The target was arginyl-tRNA synthetase from Flavobacteriales.

Target sequence: MLINISYNDKPIEKKIDSIIGSPYSLIDRIKKNGIGSPRFKINKSSDNINNLLVLDKNINYCNIELRPKGIIVRFRSLLETYGLIIPFYKLNIHKEKSYQYSIFYESSFIKLDVRKDKEYSFFKKMMDEKASSSLRNPF

Starting minibinder sequence: PSEAEKRALIARMRELAAVFAVKLEMLMDVLARGGEESMDEEDRLYPEAKPILDEYEENEARLNQ

This is the structural model for those sequences.
């Protein structure tokens, strides 16, 4: 689900929580050594995302937040924040050559520049969380 | 565990709780400030806080055996 999340809208928050679970508690975040990613440079994306990104002339970045049942990919367009909401069972991650990872969700994709150790570490953490989710919910 | 062992576990858990409370307060301050700068501070603080919580939970598990 691609949605504008700029405006603390309670119905939107409840919808997001229903798809990927509620935000982790501070204790859970400590147990996981954090749940947020470094800032990733966006190299390429599907048209639905790219139509928002090209409105800004600057280099586009995103951040990823872990949730119990999926992820939020956050990026800006103009002065607004958008979220791509992806449950783990629909999340596909591909490590590519030339310092790039691809995230796929249905017909949407984002290709991210991944070079720094903390960027690789986050992708490993995210893949581990997806794998753990599959064991708890094997479908 | 013996009564002496239980007292030692509880004493250590009190020490860990005091240090952990400091880390929690630091994390809450970072979260209240927000912004890109706060993300680097969070990245440092979570690894500092986690082993304290882990030892507390280990001692708690031993206390309940």
């Amino acid at each position: 689900m691609l949605i504008n999340i700029s405006y603390n809208d309670k119905p939107i928050e409840k919808k997001i929580d229903s798809i990927i679970g509620s935000p982790y508690s501070l204790i859970d975040r400590i147990k996981k050594n954090g749940i947020g990613s470094p800032r990733f440079k966006i190299n390429k994306s599907s048209d639905n995302i790219n139509n928002l990104l090209v409105l800004d002339k600057n280099i586009n970045y995103c951040n990823i937040e872990l949730r119990p049942k999926g992820i939020i990919v956050r990026f800006r367009s103009l002065l607004e924040t958008y979220g791509l909401i992806i449950p783990f069972y629909k999340l596909n991650i591909h490590k590519e050559k030339s310092y790039q990872y691809s995230i796929f969700y249905e017909s949407s994709f984002i290709k991210l520049d991944v070079r720094k150790d903390k960027e690789y570490s986050f992708f490993k953490k995210m893949m581990d969380e997806k794998a753990s989710s599959s064991l708890r919910n094997p479908f | 565990p013996s009564e002496a062992e239980k007292r030692a576990l509880i004493a250590r858990m009190r020490e860990l709780a005091a240090v952990f409370a400091v880390k929690l307060e630091m994390l809450m301050d970072v979260l209240a400030r927000g912004g890109e700068e706060s993300m680097d501070e969070e990245d440092r603080l979570y690894p500092e806080a986690k082993p304290i919580l882990d030892e507390y939970e280990e001692n708690e598990a031993r206390l309940n055996q």

All structures and effects on binding here are computed predictions, not measurements.

## Mutant 1: E36D+Y46Q

In silico, the affinity of E36D+Y46Q fell far below that of the starting design, which remained the incumbent. On binder helix 2, Glu36 had formed a salt bridge with target Arg39, and Tyr46 had rested against target Arg29, Ile30, Asn33 and Gly34. The mutant could not be placed reliably, and neither mutation could be blamed alone.

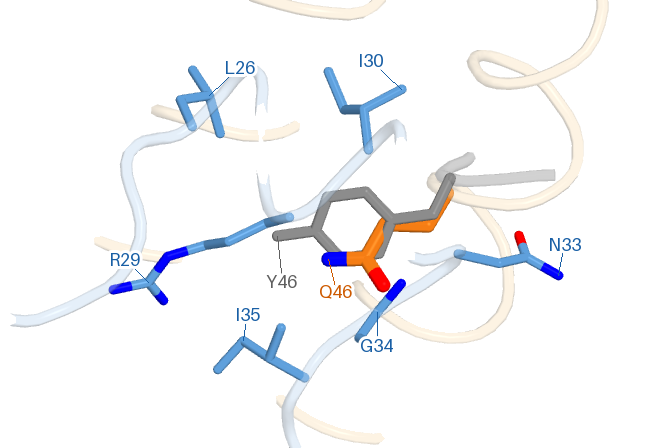
Y46Q, with the old side chain gray, the new one orange, and target residues including Arg29, Ile30 and Asn33 blue. Here and below, any dashes link polar atoms that lie close in one sampled model; a bond that most other predictions lack is treated as absent in the text.

## Mutant 2: A49V+K50F

With A49V+K50F in place, the binder was predicted to underperform the incumbent by a wide margin. Binder Ala49 had sat against target Ile30, and Lys50 against target Ile30, Lys31 and Asn33. Added bulk may have crowded this patch, but there was no dependable pose to check.

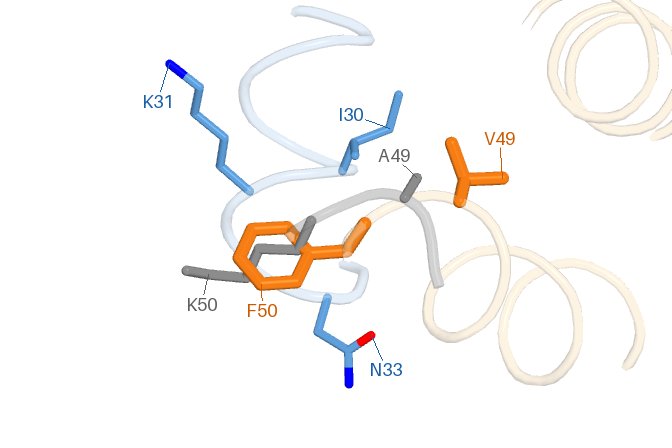
A49V+K50F beside target Ile30, Lys31 and Asn33.

## Mutant 3: Y46F+P47A+P51E+D54N

Modelled with the target, Y46F+P47A+P51E+D54N seemed a weaker binder than the incumbent. In the binder, Phe46 kept the tyrosine's partners, position 47 still grazed target Asn33, and positions 51 and 54 made no lasting contact. Binder Met39 gained target Pro38, while Lys50 lost target Asn33. The missing tyrosine hydroxyl may have mattered, but its effect was not isolated.

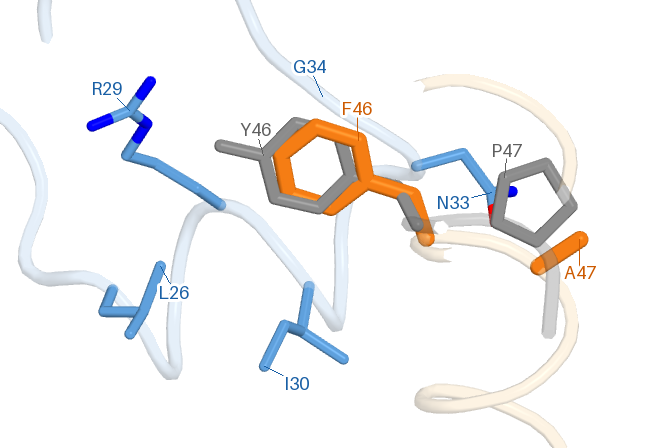
Y46F+P47A near target Arg29, Ile30, Asn33 and Gly34.

## Mutant 4: L24I+K50H

Following L24I+K50H, the complex was predicted to be more stable, and this mutant became the incumbent. On binder helix 1, Ile24 met target Leu26 as leucine had. Binder His50 kept the lysine's packing and added hydrogen bonds to the target's Ile30 backbone and Asn33. Those bonds were a plausible source of the gain, although neither mutation was tried alone.

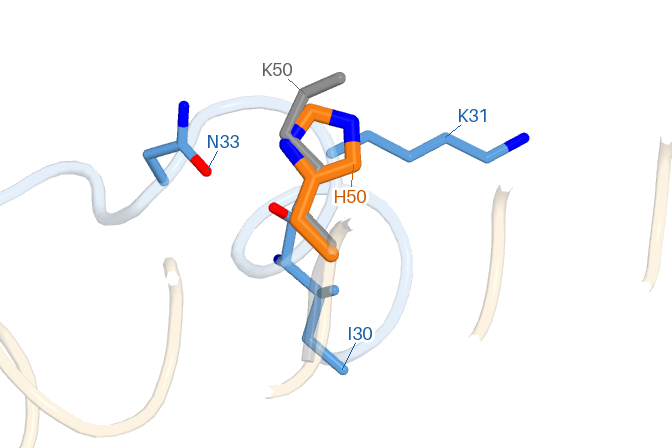
K50H with target Ile30, Lys31 and Asn33.

## Mutant 5: Y46M

Once the binder took on Y46M, its engagement with the target was expected to be severely impaired. Binder Met46 still reached target Arg29, Ile30, Asn33 and Gly34, though not Leu26, which Tyr46 touched in this incumbent. Such similar contacts suggested that a flexible chain was a poor substitute for the broad, rigid phenol ring.

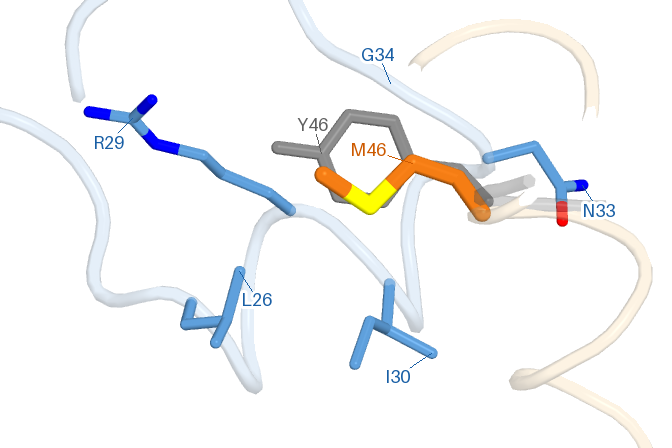
Y46M among target Leu26, Arg29, Ile30, Asn33 and Gly34.

## Mutant 6: D43N

The computed affinity of D43N improved over the incumbent, and the mutation was carried forward. On binder helix 2, Asp43 had only brushed target Lys118, whereas Asn43 hydrogen-bonded to the backbone of target Gly36. An amide can donate a hydrogen bond where a carboxylate cannot, which probably suited this loop. Binder Pro47 and Leu53 also picked up target Asn33 and Ile27, respectively, while binder Leu27 lost target Leu26.

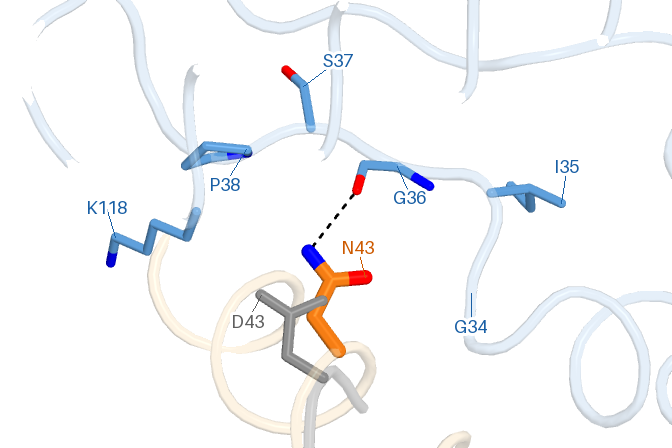
D43N beside target Gly34 through Pro38 and Lys118.

## Mutant 7: L31I+N43R+A49I+L53F

Carrying L31I+N43R+A49I+L53F, the binder fell far short of the incumbent in the predictions and had no reliable pose. Binder Leu31 had only skimmed target Arg29, but Asn43 had bonded to target Gly36, Ala49 had met target Ile30, and Leu53 had covered target Ile27 and Lys31. Enlarging those last three together may have overfilled the interface.

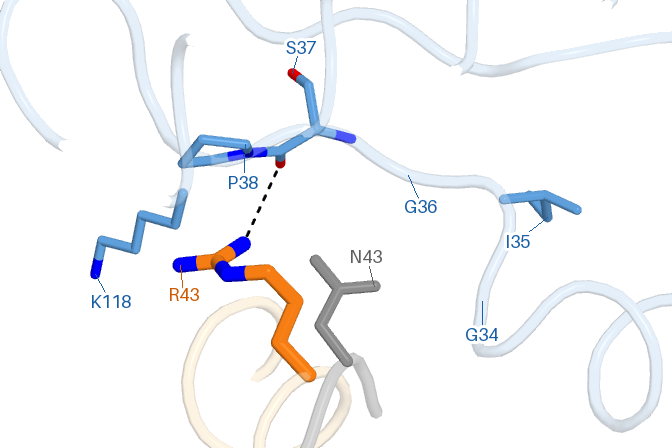
N43R near target Gly36, Ser37, Pro38 and Lys118.

## Mutant 8: F20D+E42K+A49M+L53N

As modelled, F20D+E42K+A49M+L53N appeared a much weaker binder, with an uncertain position on the target. Binder Phe20 and Ala49 had contacted target Ile30, Leu53 had lain against target Ile27 and Lys31, and Glu42 had just reached target Arg29. Polar residues at 20 and 53 plausibly stripped hydrophobic cover from the target's isoleucines, though the other mutations could have contributed.

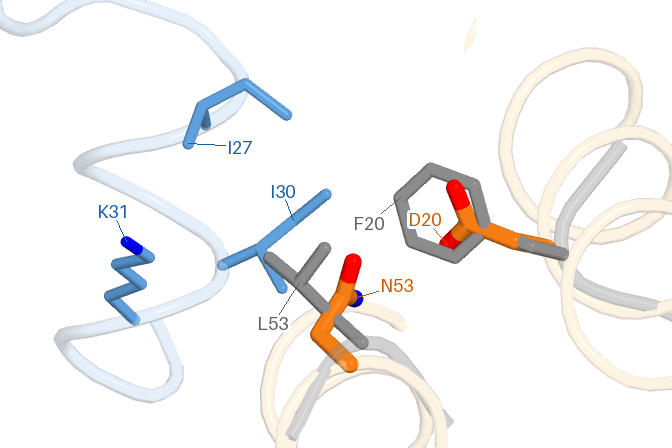
F20D+L53N, laid onto the incumbent's pose, with target Ile27, Ile30 and Lys31.

## Mutant 9: E42Q

After E42Q, the predicted complex was about as stable as before, and the incumbent stayed. Binder Gln42 gave up the glutamate's marginal contact with target Arg29, while binder Tyr46 gained target Leu26. The charge at 42 seemed to matter little in this background.

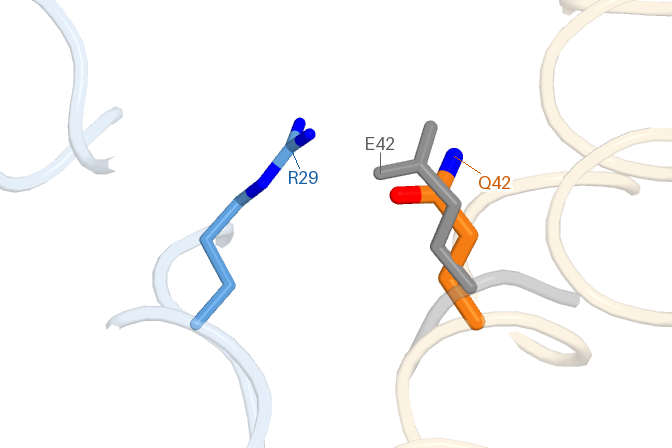
E42Q next to target Arg29.

## Mutant 10: L31V+Y46M

With L31V+Y46M, engagement was predicted to be greatly impaired. Binder Val31 lost the leucine's faint contact with target Arg29, while Met46 kept all the tyrosine's partners and added target Leu26. Binder Leu27 also reached that leucine, and Glu42 paired with target Arg29. These contacts did not explain the decline, which echoed that of Y46M alone.

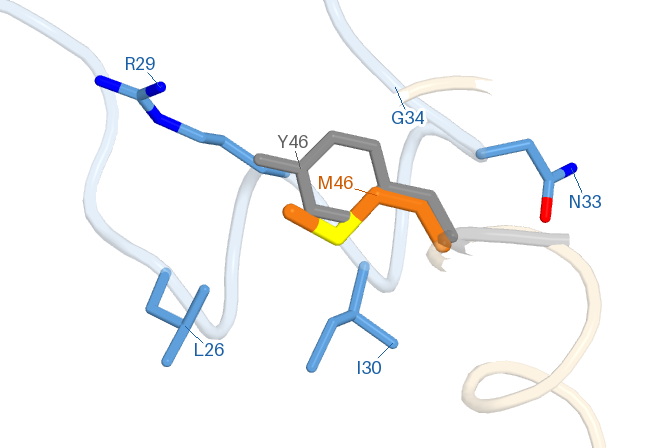
Y46M with target Leu26, Arg29, Ile30, Asn33 and Gly34.

## Mutant 11: E3P+I24F+D54M+E57L

In silico, the affinity of E3P+I24F+D54M+E57L rose, making it the new incumbent. Where binder Ile24 had met only target Leu26, Phe24 spanned target Leu26, Ile27 and Ile30. Binder Met54 packed against target Lys31, which Asp54 had not engaged, while E57L reduced a salt bridge with that lysine to a glancing touch. Binder position 3 stayed off the interface.

Elsewhere, binder Leu27 and Leu31 gained target Leu26, and Glu42 formed a salt bridge with target Arg39's neighbour in the site, Arg29. Binder Glu36 lost its bridge to target Arg39, and Pro47 and His50 stopped packing against target Asn33 and Ile30, respectively. Broader hydrophobic coverage probably outweighed these losses, but no single mutation could be credited.

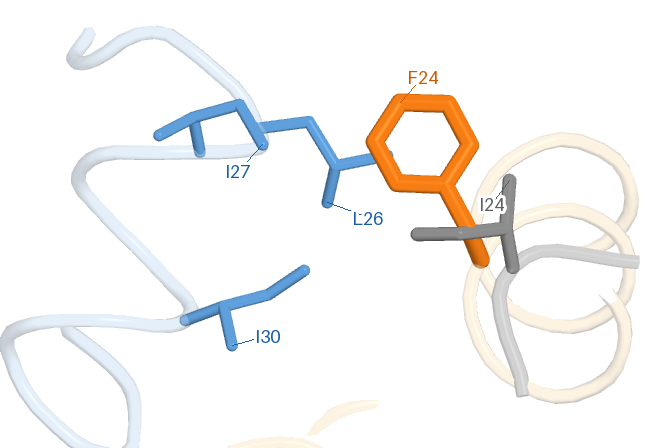
I24F facing target Leu26, Ile27 and Ile30.

## Mutant 12: F20W+F24W+M39N+L53Y

With F20W+F24W+M39N+L53Y in place, the binder was predicted to trail the incumbent badly, and no trustworthy pose emerged. Binder Phe20, Phe24 and Leu53 had converged on target Ile30, while Met39 had rested on target Gly36. Three larger aromatics may not have fitted around the same isoleucine.

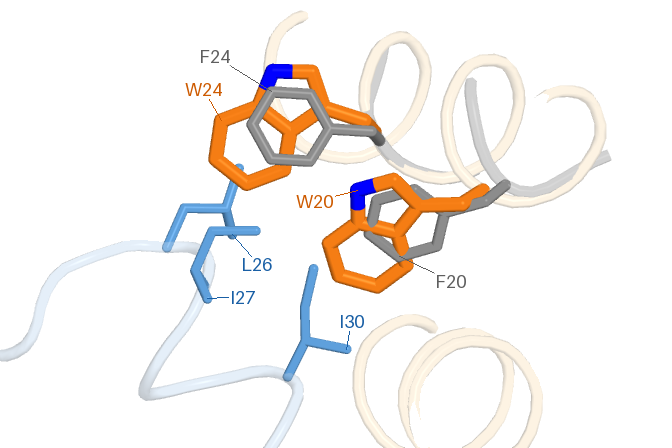
F20W+F24W, overlaid on the incumbent's pose, with target Leu26, Ile27 and Ile30.

## Mutant 13: F24L+M28E+A49L+M54D

Modelled in complex, F24L+M28E+A49L+M54D looked a far weaker binder. Binder Leu24 only grazed target Leu26, and Glu28 and Asp54 lost the methionines' contacts with target Leu26 and Lys31, respectively. Binder Leu49 still met target Ile30, but Phe20 lost target Ile27, and Leu27 lost target Leu26 and Ile30. Gains elsewhere, including a salt bridge from binder Asp40 to target Lys118, apparently could not offset the thinner hydrophobic packing.

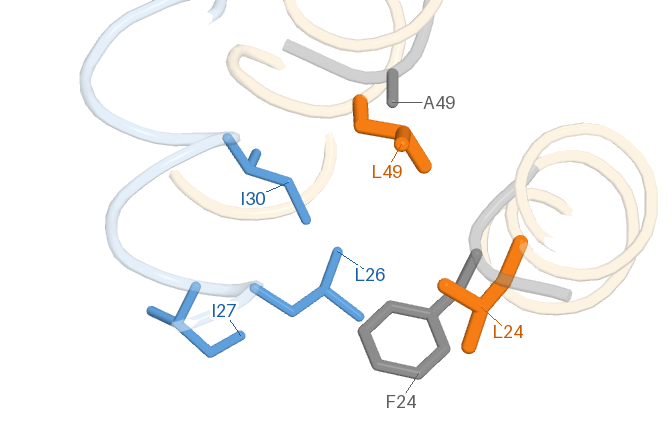
F24L+A49L opposite target Leu26, Ile27 and Ile30.

## Mutant 14: L27F+N43W+A49D+L53F

Following L27F+N43W+A49D+L53F, the computed complex was much less stable and its geometry uncertain. Binder Leu27, Ala49 and Leu53 had all touched target Ile30, and Asn43 had bonded to the backbone of target Gly36 and Ser37. A buried charge at 49, the loss of the amide and crowding by the new rings were all possible causes.

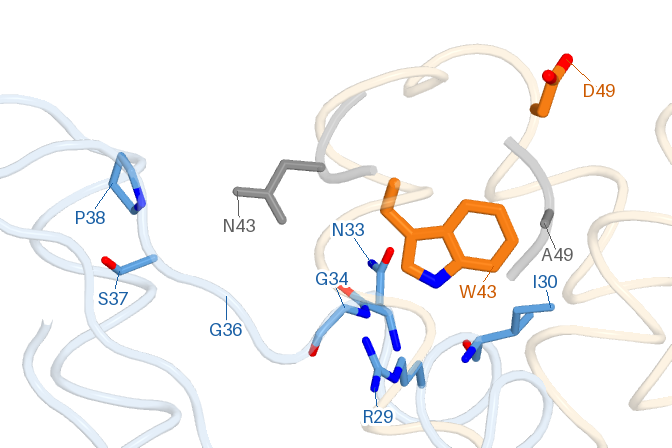
N43W+A49D, superposed on the incumbent's pose, near target Ile30, Gly36 and Ser37.

## Mutant 15: F20M

When the binder took on F20M, its predicted engagement was impaired. On helix 1, binder Phe20 had covered target Ile27 and Ile30, whereas Met20 held no persistent contact. Binder Leu31 also lost target Leu26. Hydrophobicity alone seemed insufficient at position 20.

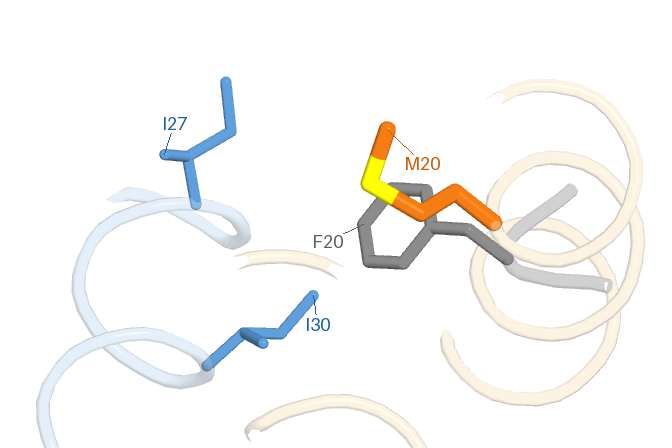
F20M with target Ile27 and Ile30.

## Mutant 16: F20I

The computed affinity of F20I declined steeply relative to the incumbent. Binder Ile20 lost the ring's contacts with target Ile27 and Ile30, binder Met28 and Leu31 lost target Leu26, and binder Tyr46 lost target Asn33. The short, branched side chain may have shifted how the binder sat, which would account for a larger penalty than with methionine.

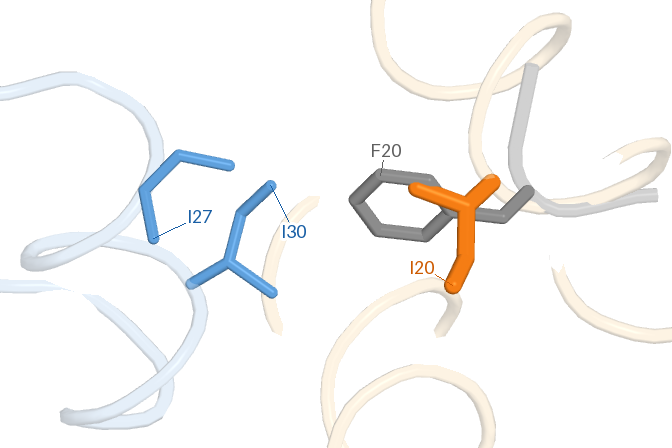
F20I with target Ile27 and Ile30.

## The final design

Mutant 11 was the best overall, with a confidently modelled interface and far better predicted binding than the start. It differed from the starting design by E3P+L24F+D43N+K50H+D54M+E57L.

Final sequence: PSPAEKRALIARMRELAAVFAVKFEMLMDVLARGGEESMDEENRLYPEAHPILMEYLENEARLNQ

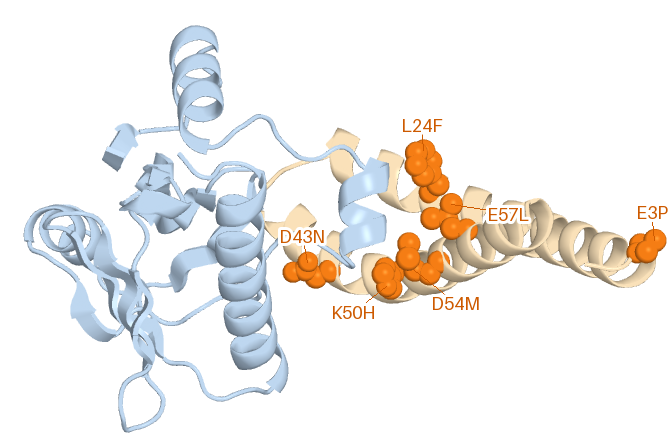
The whole final complex, with the target pale blue, the binder pale orange, and side chains that differ from the start as orange spheres.

## What the predictions favored

The predictions favored hydrophobic cover over the target's helical Leu26, Ile27 and Ile30. The binder supplied it with phenylalanines at 20 and 24, supported by Leu27, Met28, Leu31, Leu53 and a small Ala49, with Met54 against target Lys31. Where that target helix runs into a loop, they favored tyrosine at binder position 46 and side chains that hydrogen-bond to the target backbone: His50 to Ile30 and Lys31, and Asn43 to Gly36 and Ser37. Single mutations gave the firmest support to binder Phe20, Asn43 and Tyr46.

Salt bridges seemed secondary. Binder Glu36 and Glu42 ended up paired with target Arg76 and Arg29, respectively, but such pairings came and went between designs.

The clearest things to avoid were methionine or isoleucine at binder position 20 and methionine at 46. Larger residues at 49, aromatics at 53 and charges within the hydrophobic patch also accompanied large predicted losses, though always alongside other mutations.